Student: The target is a zeta toxin domain-containing protein from Porphyromonas, possibly just one domain of it.

Target sequence: MKRSDVEALLTQLKGFYISDKEPSGHPRAIILGGQPSAGKSALAKIAQNELPSILTINGDKYREHHPLHKELIKEPLKYSSETQIFSNVFTEGLIDEAIRNRLNVSVEGTMRRSEVVADTARKFKRAGFEVELMCISAPPELTAVNLFSRYASEVQLMDSGRLADFESHNQACNGILKTLDDAYGNKDIDRIRLYALFGMELIADYQRNEDGLWTIQEKPSELIERIRDKQLQNRELVLLLIDKGLTALSIIQDETIREKLISQLHHLIRRTSTMQSHQ

The starting design is a 73-residue minibinder: MNKAERYLKNAIELLKVYRKIEKEVEKFIKENDKKNMTKEAREYLDANYFLQDKIVNRLVDLIDDLYDYVKAG

Modelled complex:
Amino acid sequence: MKRSDVEALLTQLKGFYISDKEPSGHPRAIILGGQPSAGKSALAKIAQNELPSILTINGDKYREHHPLHKELIKEPLKYSSETQIFSNVFTEGLIDEAIRNRLNVSVEGTMRRSEVVADTARKFKRAGFEVELMCISAPPELTAVNLFSRYASEVQLMDSGRLADFESHNQACNGILKTLDDAYGNKDIDRIRLYALFGMELIADYQRNEDGLWTIQEKPSELIERIRDKQLQNRELVLLLIDKGLTALSIIQDETIREKLISQLHHLIRRTSTMQSHQ
Amino acid sequence: MNKAERYLKNAIELLKVYRKIEKEVEKFIKENDKKNMTKEAREYLDANYFLQDKIVNRLVDLIDDLYDYVKAG
């Protein structure tokens, strides 16, 4: 597909996404982050509850506009690359429409790459938006187990499923730390909120006072590491993920995937003090 | 049934027991004044917490056994 063909399709479809949205005199852009399986959808819902007339931009939703989508979804190795142009063109174009129409907007991502977040923030800030980040601060050990739980649910519903790329999960877990530290030093960012796994709790709310200084003086990466550790030491949360992992094992038939999940469950119980036998 | 399936089944059943105890304890706490609990009420809670701790220890053992079994193959 040529980019110009996808741009023409966006022109035809953009009204579907924006026509029911109301302009704001004080528009807000909320950039969402979190590793795969961390529960970013809960953050999107929180943003919608705060701003009922909000355009939610999720690049994955636009991949289905590919004419061969029904065939490509059956080819997991080709799906993302073959549909990427739709994700890119629609995301970029809908950001432009939110700016042009002064719409409250949220943009979903992982925050894996600091430069992507900074560029997006700058574009909104130059347009007069308040720019905010909302990020899941979840321990990798718990979200790694949840990757398999989500895979098992897809297999159960659809007879096949995609296991999210474990390397991409790990890259996001690490990349979030740098991205949020860079955002902490970036004047284009007006607010940073950190949430527990699945968005269950607002943990930290970085706001600027009248002098432009943050209300929290601790670097986000240091706070995130403590929040991750605290969650990993929460017995009930760990047991929830063990339950999800064991349930997934009862569904998953592929022995290689089962062995990977068992290894992650073993890793989890050795990383938490809530279930540890003294060595 | 092979050992891996047995370990998994037992781990799942232990979690069910853990959750049942959890629900009973939560109900008991809601029905009793926490700051004025009798000795008998405190002993009931402590016994249930002790049982939950034993279940967690067994669950860890089952996950370790499952891991060891898979790695041995």
């Amino acid at each position: 597909m040529k980019r110009s063909d996808v741009e023409a399709l966006l022109t035809q479809l953009k009204g579907f996404y924006i026509s029911d949205k109301e302009p704001s005199g004080h528009p807000r852009a909320i950039i969402l982050g979190g590793q795969p399986s961390a529960g970013k959808s809960a953050l999107a819902k929180i943003a919608q509850n705060e701003l009922p007339s909000i355009l939610t931009i999720n690049g994955d939703k636009y991949r289905e506009h590919h004419p061969l989508h029904k065939e490509l979804i059956k080819e997991p190795l080709k799906y993302s690359s073959e549909t990427q142009i739709f994700s890119n063109v629609f995301t970029e174009g809908l950001i432009d429409e939110a700016i042009r129409n002064r719409l409250n907007v949220s943009v979903e991502g992982t925050m894996r790459r600091s430069e992507v977040v900074a560029d997006t923030a700058r574009k909104f800030k130059r347009a007069g938006f308040e720019v905010e980040l909302m990020c899941i601060s979840a321990p990798p050990e718990l979200t790694a187990v949840n990757l398999f739980s989500r895979y098992a649910s897809e297999v159960q519903l659809m007879d096949s499923g995609r296991l999210a790329d474990f390397e991409s999960h790990n890259q996001a877990c690490n990349g979030i730390l740098k991205t949020l530290d860079d955002a902490y030093g970036n004047k284009d960012i007006d607010r940073i909120r950190l949430y527990a796994l699945f968005g269950m709790e607002l943990i930290a709310d970085y706001q600027r006072n009248e002098d432009g200084l943050w209300t929290i003086q601790e670097k986000p990466s240091e706070l995130i590491e403590r929040i991750r550790d605290k969650q990993l030491q929460n017995r009930e949360l760990v047991l929830l993920l063990i339950d999800k992992g064991l349930t997934a094992l009862s569904i998953i038939q592929d022995e290689t995937i089962r062995e990977k999940l068992i290894s992650q469950l073993h890793h989890l119980i050795r990383r938490t003090s809530t279930m540890q036998s003294h060595q | 049934m092979n050992k891996a399936e047995r370990y998994l089944k037992n781990a799942i059943e232990l979690l069910k027991v853990y959750r049942k105890i959890e629900k009973e304890v939560e109900k008991f706490i809601k029905e009793n004044d926490k700051k004025n609990m009798t000795k008998e009420a405190r002993e009931y809670l402590d016994a249930n917490y002790f049982l939950q701790d034993k279940i967690v220890n067994r669950l860890v053992d089952l996950i370790d056994d499952l891991y060891d079994y898979v790695k041995a193959g």

Where does it sit?

Tutor: Two binder helices lie against a mostly helical site running from R235 to H278. All residues named above 200 are the target's; the rest are the binder's. Every structure and outcome here is computed, not measured. Each mutant is compared with the parent sequence, the best design so far.

Student: Is the mutant with E22P, L59A, L66N and K71Q better, worse or the same?

Tutor: Far worse, by prediction, with no reliable placement on the target. L66 lay against I262, and L59 grazed a hydrophobic patch. Both lose nonpolar surface, while proline may disrupt the first helix.

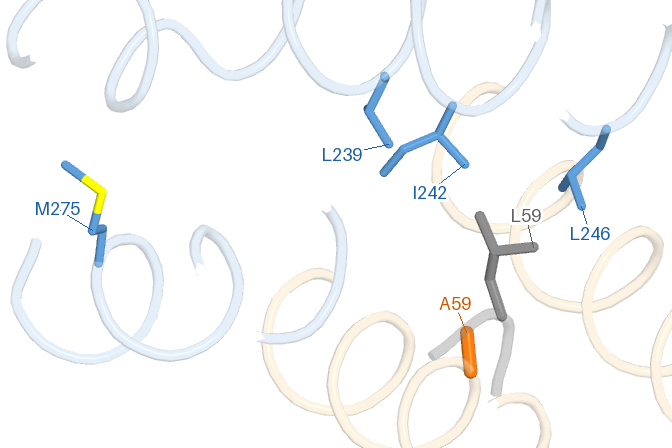
Binder L59A near target L239, I242, L246 and M275, with the old side chain gray, the new orange and target residues blue. The close-ups each come from a single predicted structure, whose polar contacts are dashed; the text follows the consensus of the predictions, so the two can differ.

Student: Which way does binding move with A11I, L15Y, L59I and L66F?

Tutor: Sharply downward in the prediction. The binder sits differently, losing the contacts of A11 with L246, L15 with D243 and L66 with I262. The larger side chains may not fit.

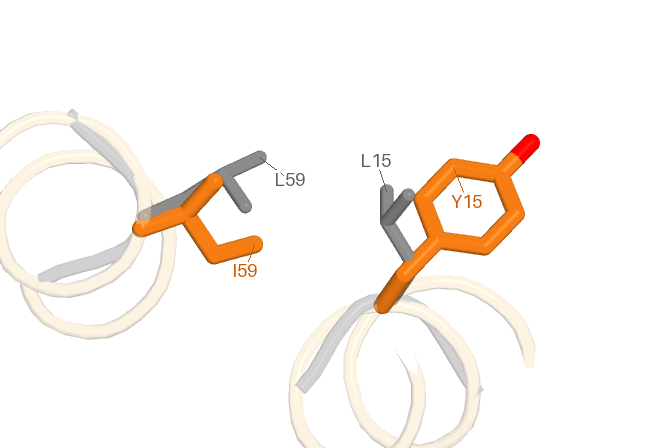
Binder L15Y and L59I, with parent and mutant superimposed.

Student: Is L8H with R19Q worse than the parent sequence?

Tutor: Yes, it is predicted to be much worse, and its placement is uncertain. L8 rested on L246, L249 and S250, and R19 formed a salt bridge with E236. Histidine probably suits those leucines poorly, and glutamine lacks the charge.

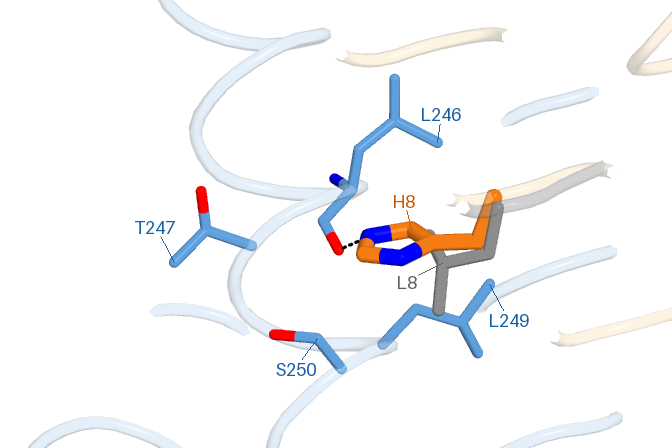
Binder L8H near target L246, T247, L249 and S250.

Student: What follows from A11G, L59N, V60A and D64E?

Tutor: Greatly reduced predicted binding. The binder relocates, and none of these positions holds a contact. A11 and V60 had met L246 and M275; shrinking both while making position 59 polar may strip too much hydrophobic surface.

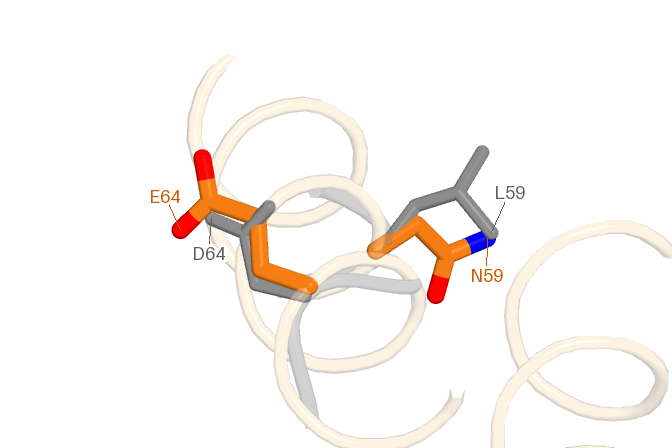
Binder L59N and D64E, with parent and mutant superimposed.

Student: Do L8V and V56A sacrifice binding strength?

Tutor: Yes, a large loss is predicted. V8 keeps only L249. V56 nestled against R235, L239 and M275, whereas alanine just brushes R235, probably leaving a gap. New contacts from I12 to L246 and D53 to H278 do not compensate.

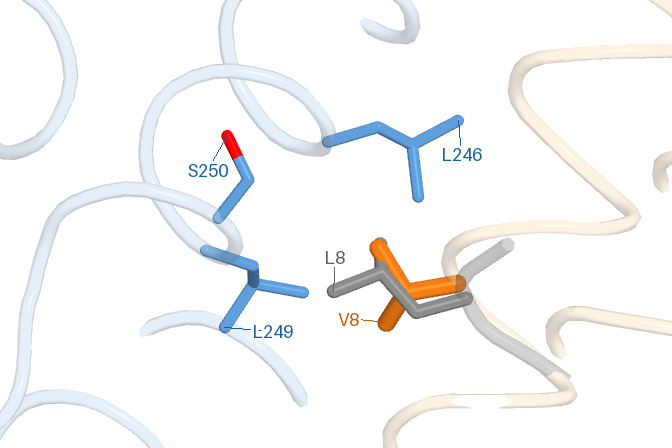
Binder L8V near target L246, L249 and S250.

Student: How does the mutant with I12T, L59Q, V60I and L66M compare?

Tutor: It is predicted to be far worse. The binder moves, giving up M275 at position 60 and I262 at 66. Polar replacements at 12 and 59, formerly beside L246, may be responsible.

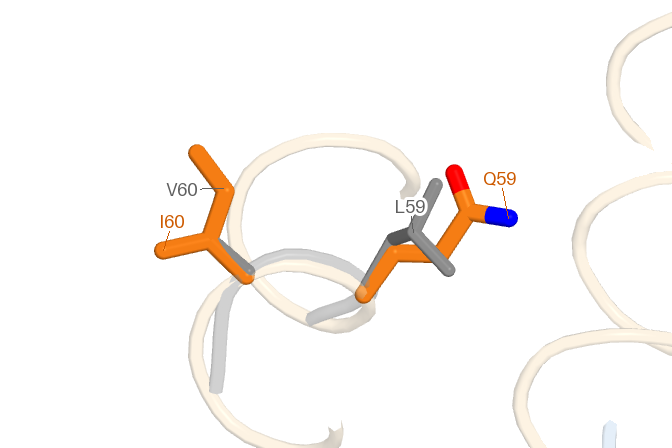
Binder L59Q and V60I, with parent and mutant superimposed.

Student: In which direction do Y67L and V70Y take binding?

Tutor: Steeply downward, as modelled, with no dependable pose. Y67 covered I262, S263 and H266, and V70 met E259. Leucine offers less surface than the ring, and tyrosine at 70 may be too bulky.

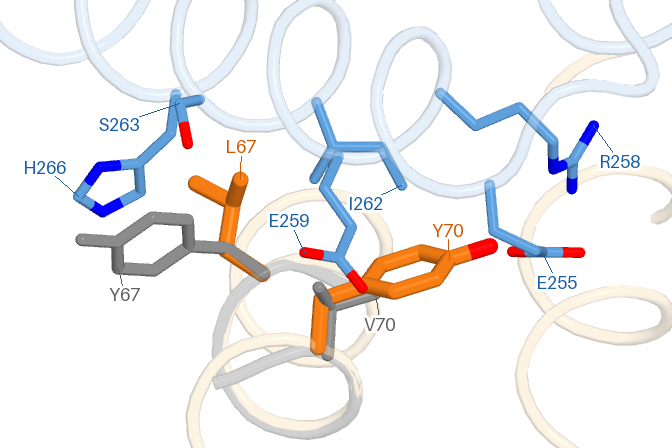
Binder Y67L and V70Y laid onto the parent's pose, near target E259, I262, S263 and H266.

Student: Is L8I with D64S worse?

Tutor: No, it is predicted to be better, and becomes the parent sequence. I8 keeps L249 while I12 takes over L246. S64, like the aspartate, only skims H266 and I269. The L8V mutant showed the same handover, so contacts alone do not explain the gain.

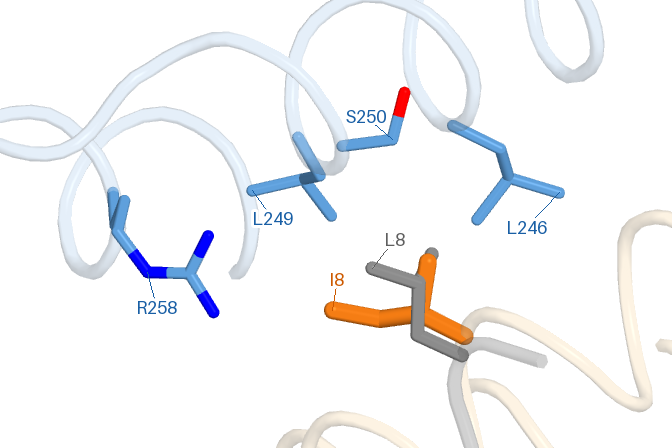
Binder L8I near target L246, L249, S250 and R258.

Student: What is the consequence of I8F, Y18F, R19L and E22A?

Tutor: Heavily reduced computed binding, in another pose. I8's contact with L249 goes, as do Y18's with E236 and L239. Phenylalanine lacks the hydroxyl that hydrogen-bonded to E236, and may be too large at position 8.

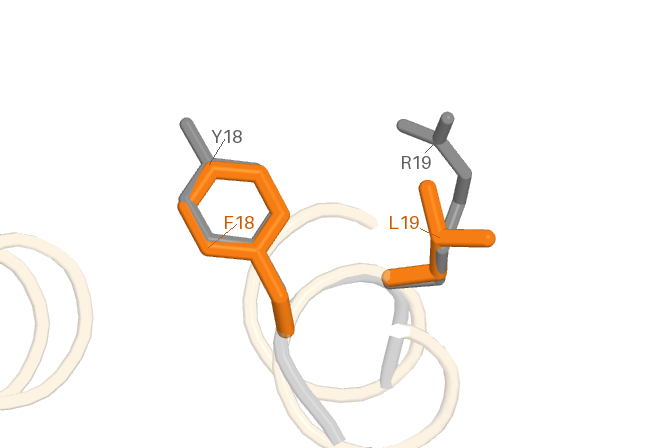
Binder Y18F and R19L, with parent and mutant superimposed.

Student: Do A11G, I12K, V60A and G73S cost binding strength?

Tutor: No, predicted strength improves, and all four enter the parent sequence. K12 still lies against L246, but adds a salt bridge to D243 and a hydrogen bond to T247. Lysine's hydrocarbon stem and charged tip suit such a mixed surface.

G11 eases off L246, and S73 makes no lasting contact. A60 meets M275, where valine had been grazing I269. L59 now rests on I242 and M275, and V70 on I262. K12 is a plausible contributor, but is not isolated. A11G and V60A also appeared in a losing mutant, so context matters.

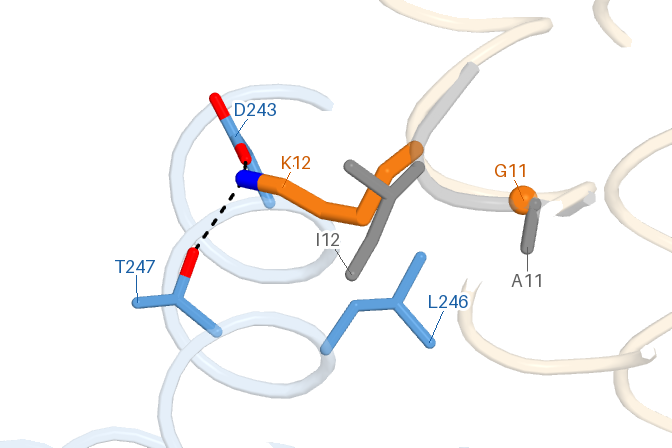
Binder I12K and A11G near target D243, L246 and T247.

Student: Are K12N, Y18V, N57Y and Y67L together better, worse or the same?

Tutor: Far worse, by prediction, and the binder shifts. N12 keeps L246 but loses D243 and T247. V18 keeps L239 but loses hydrogen bonds to R235 and E236. Y57 trades a backbone hydrogen bond with S277 for contact with S273, and L67 misses H266. Packing alone apparently cannot replace the polar links.

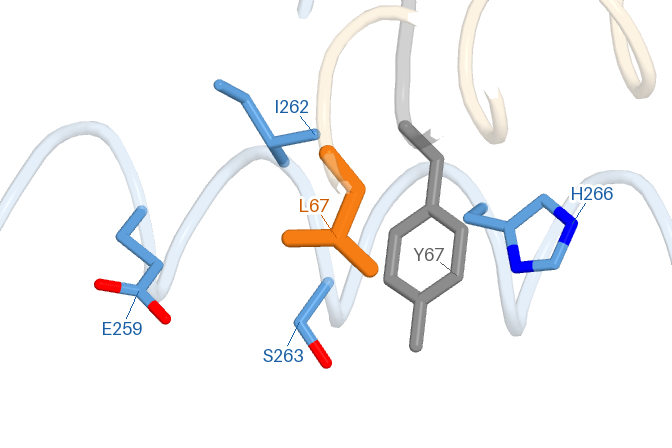
Binder Y67L near target E259, I262, S263 and H266.

Student: Which way does binding go with I8L and V70L?

Tutor: Far downward in the prediction, without a trustworthy pose. I8 had met L249, and V70 both E259 and I262. Since the starting design tolerated L8, suspicion falls on the longer side chain at 70, though that is an inference.

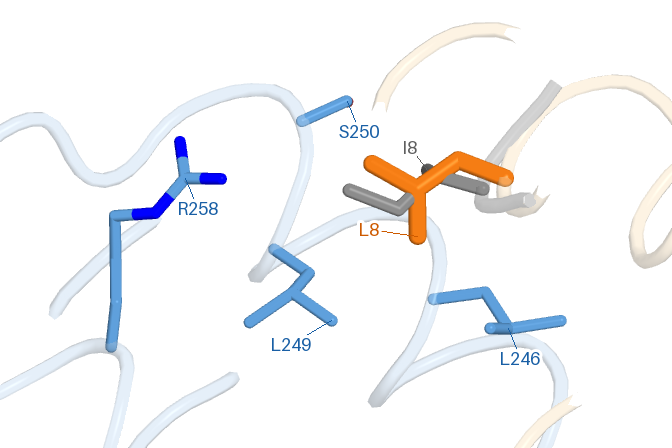
Binder I8L near target L246, L249, S250 and R258.

Student: Is A4P with S64E worse?

Tutor: Yes, much worse, as computed. A4 only brushed R258, and S64 H266 and I269; neither replacement holds a contact. Y18 also loses R235, and V70 loses I262. Such light contacts explain little, but proline may distort the helix, or glutamate may fit poorly.

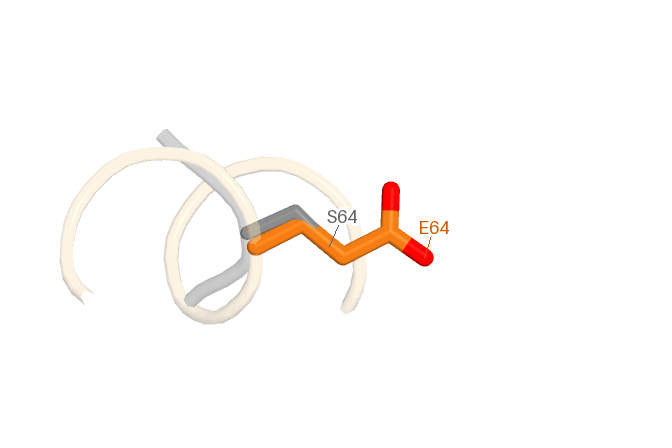
Binder S64E, with parent and mutant superimposed.

Student: What results from E22M and Y67F?

Tutor: Reduced predicted binding. M22 replaces a like-charge approach to E236 with packing, and F67 keeps all three of tyrosine's partners. However, R19 switches from E236 to D243, E5 loses its salt bridge with R258, and V56 leaves L239. These changes may outweigh the relieved repulsion.

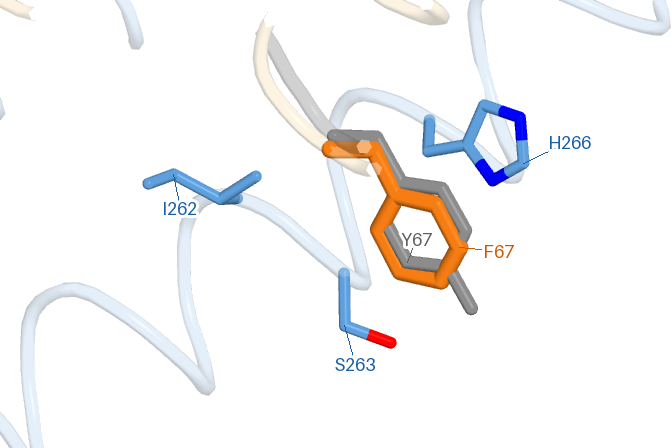
Binder Y67F near target I262, S263 and H266.

Student: Do A4Q, E22I, L66I and V70I sacrifice strength?

Tutor: Yes, heavily, in the prediction. Q4 hydrogen-bonds to R258, I22 meets R235, I66 adds L249, and I70 swaps E259 for R258. But the binder shifts, breaking the E5 salt bridge and both Y18 hydrogen bonds, which may matter more than the additions.

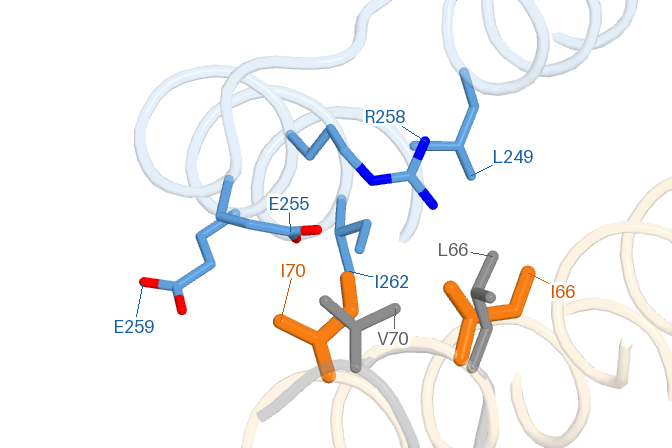
Binder V70I and L66I, with the parent superimposed, near target L249, R258, E259 and I262.

Student: How does the mutant with I8M, L15I, A60G and I63K compare?

Tutor: Far worse, as modelled. The binder sits differently, and all four positions lose their contacts. I63 lay among I242, L265 and I269, where lysine would probably bury a charge. Glycine also removes the methyl group that met M275.

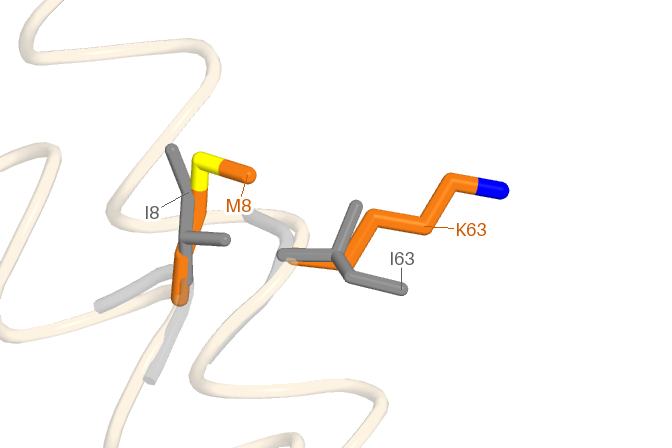
Binder I63K and I8M, with parent and mutant superimposed.

Student: Which design is best overall?

Tutor: The one carrying L8I, A11G, I12K, V60A, D64S and G73S, whose interface is confidently predicted.

Its sequence is: MNKAERYIKNGKELLKVYRKIEKEVEKFIKENDKKNMTKEAREYLDANYFLQDKIVNRLADLISDLYDYVKAS

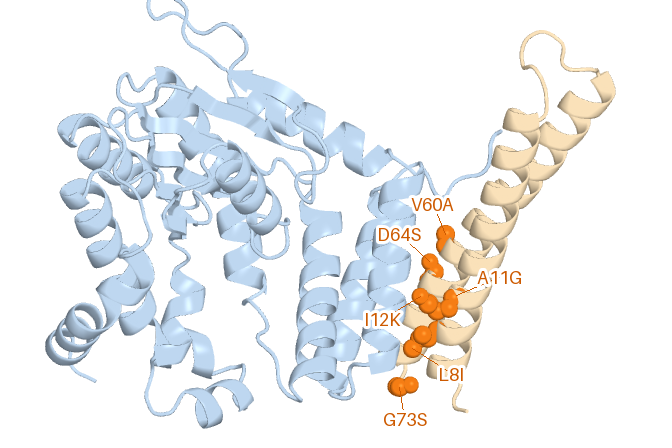
The final complex, with the target pale blue, the binder pale orange and side chains that differ from the start as orange spheres.

Student: What does this target want from a binder?

Tutor: The predictions favor a hydrophobic center: binder V56, L59, A60, I63 and L66 against target L239, I242, I262, L265, I269 and M275. I8 covers L249, L15 meets L239, Y67 lays a ring against H266, and a compact V70 meets I262.

Around that, they favor matched polar groups: K12 with D243 and T247, Y18 with R235 and E236, R19 with E236, E5 with R258, D53 with R235, and N57 with S277.

They disfavor helix prolines, polar residues at 59 or 63, extra bulk at 70, and trading hydrogen bonds for packing. Every mutant combines mutations, so these preferences remain inferences.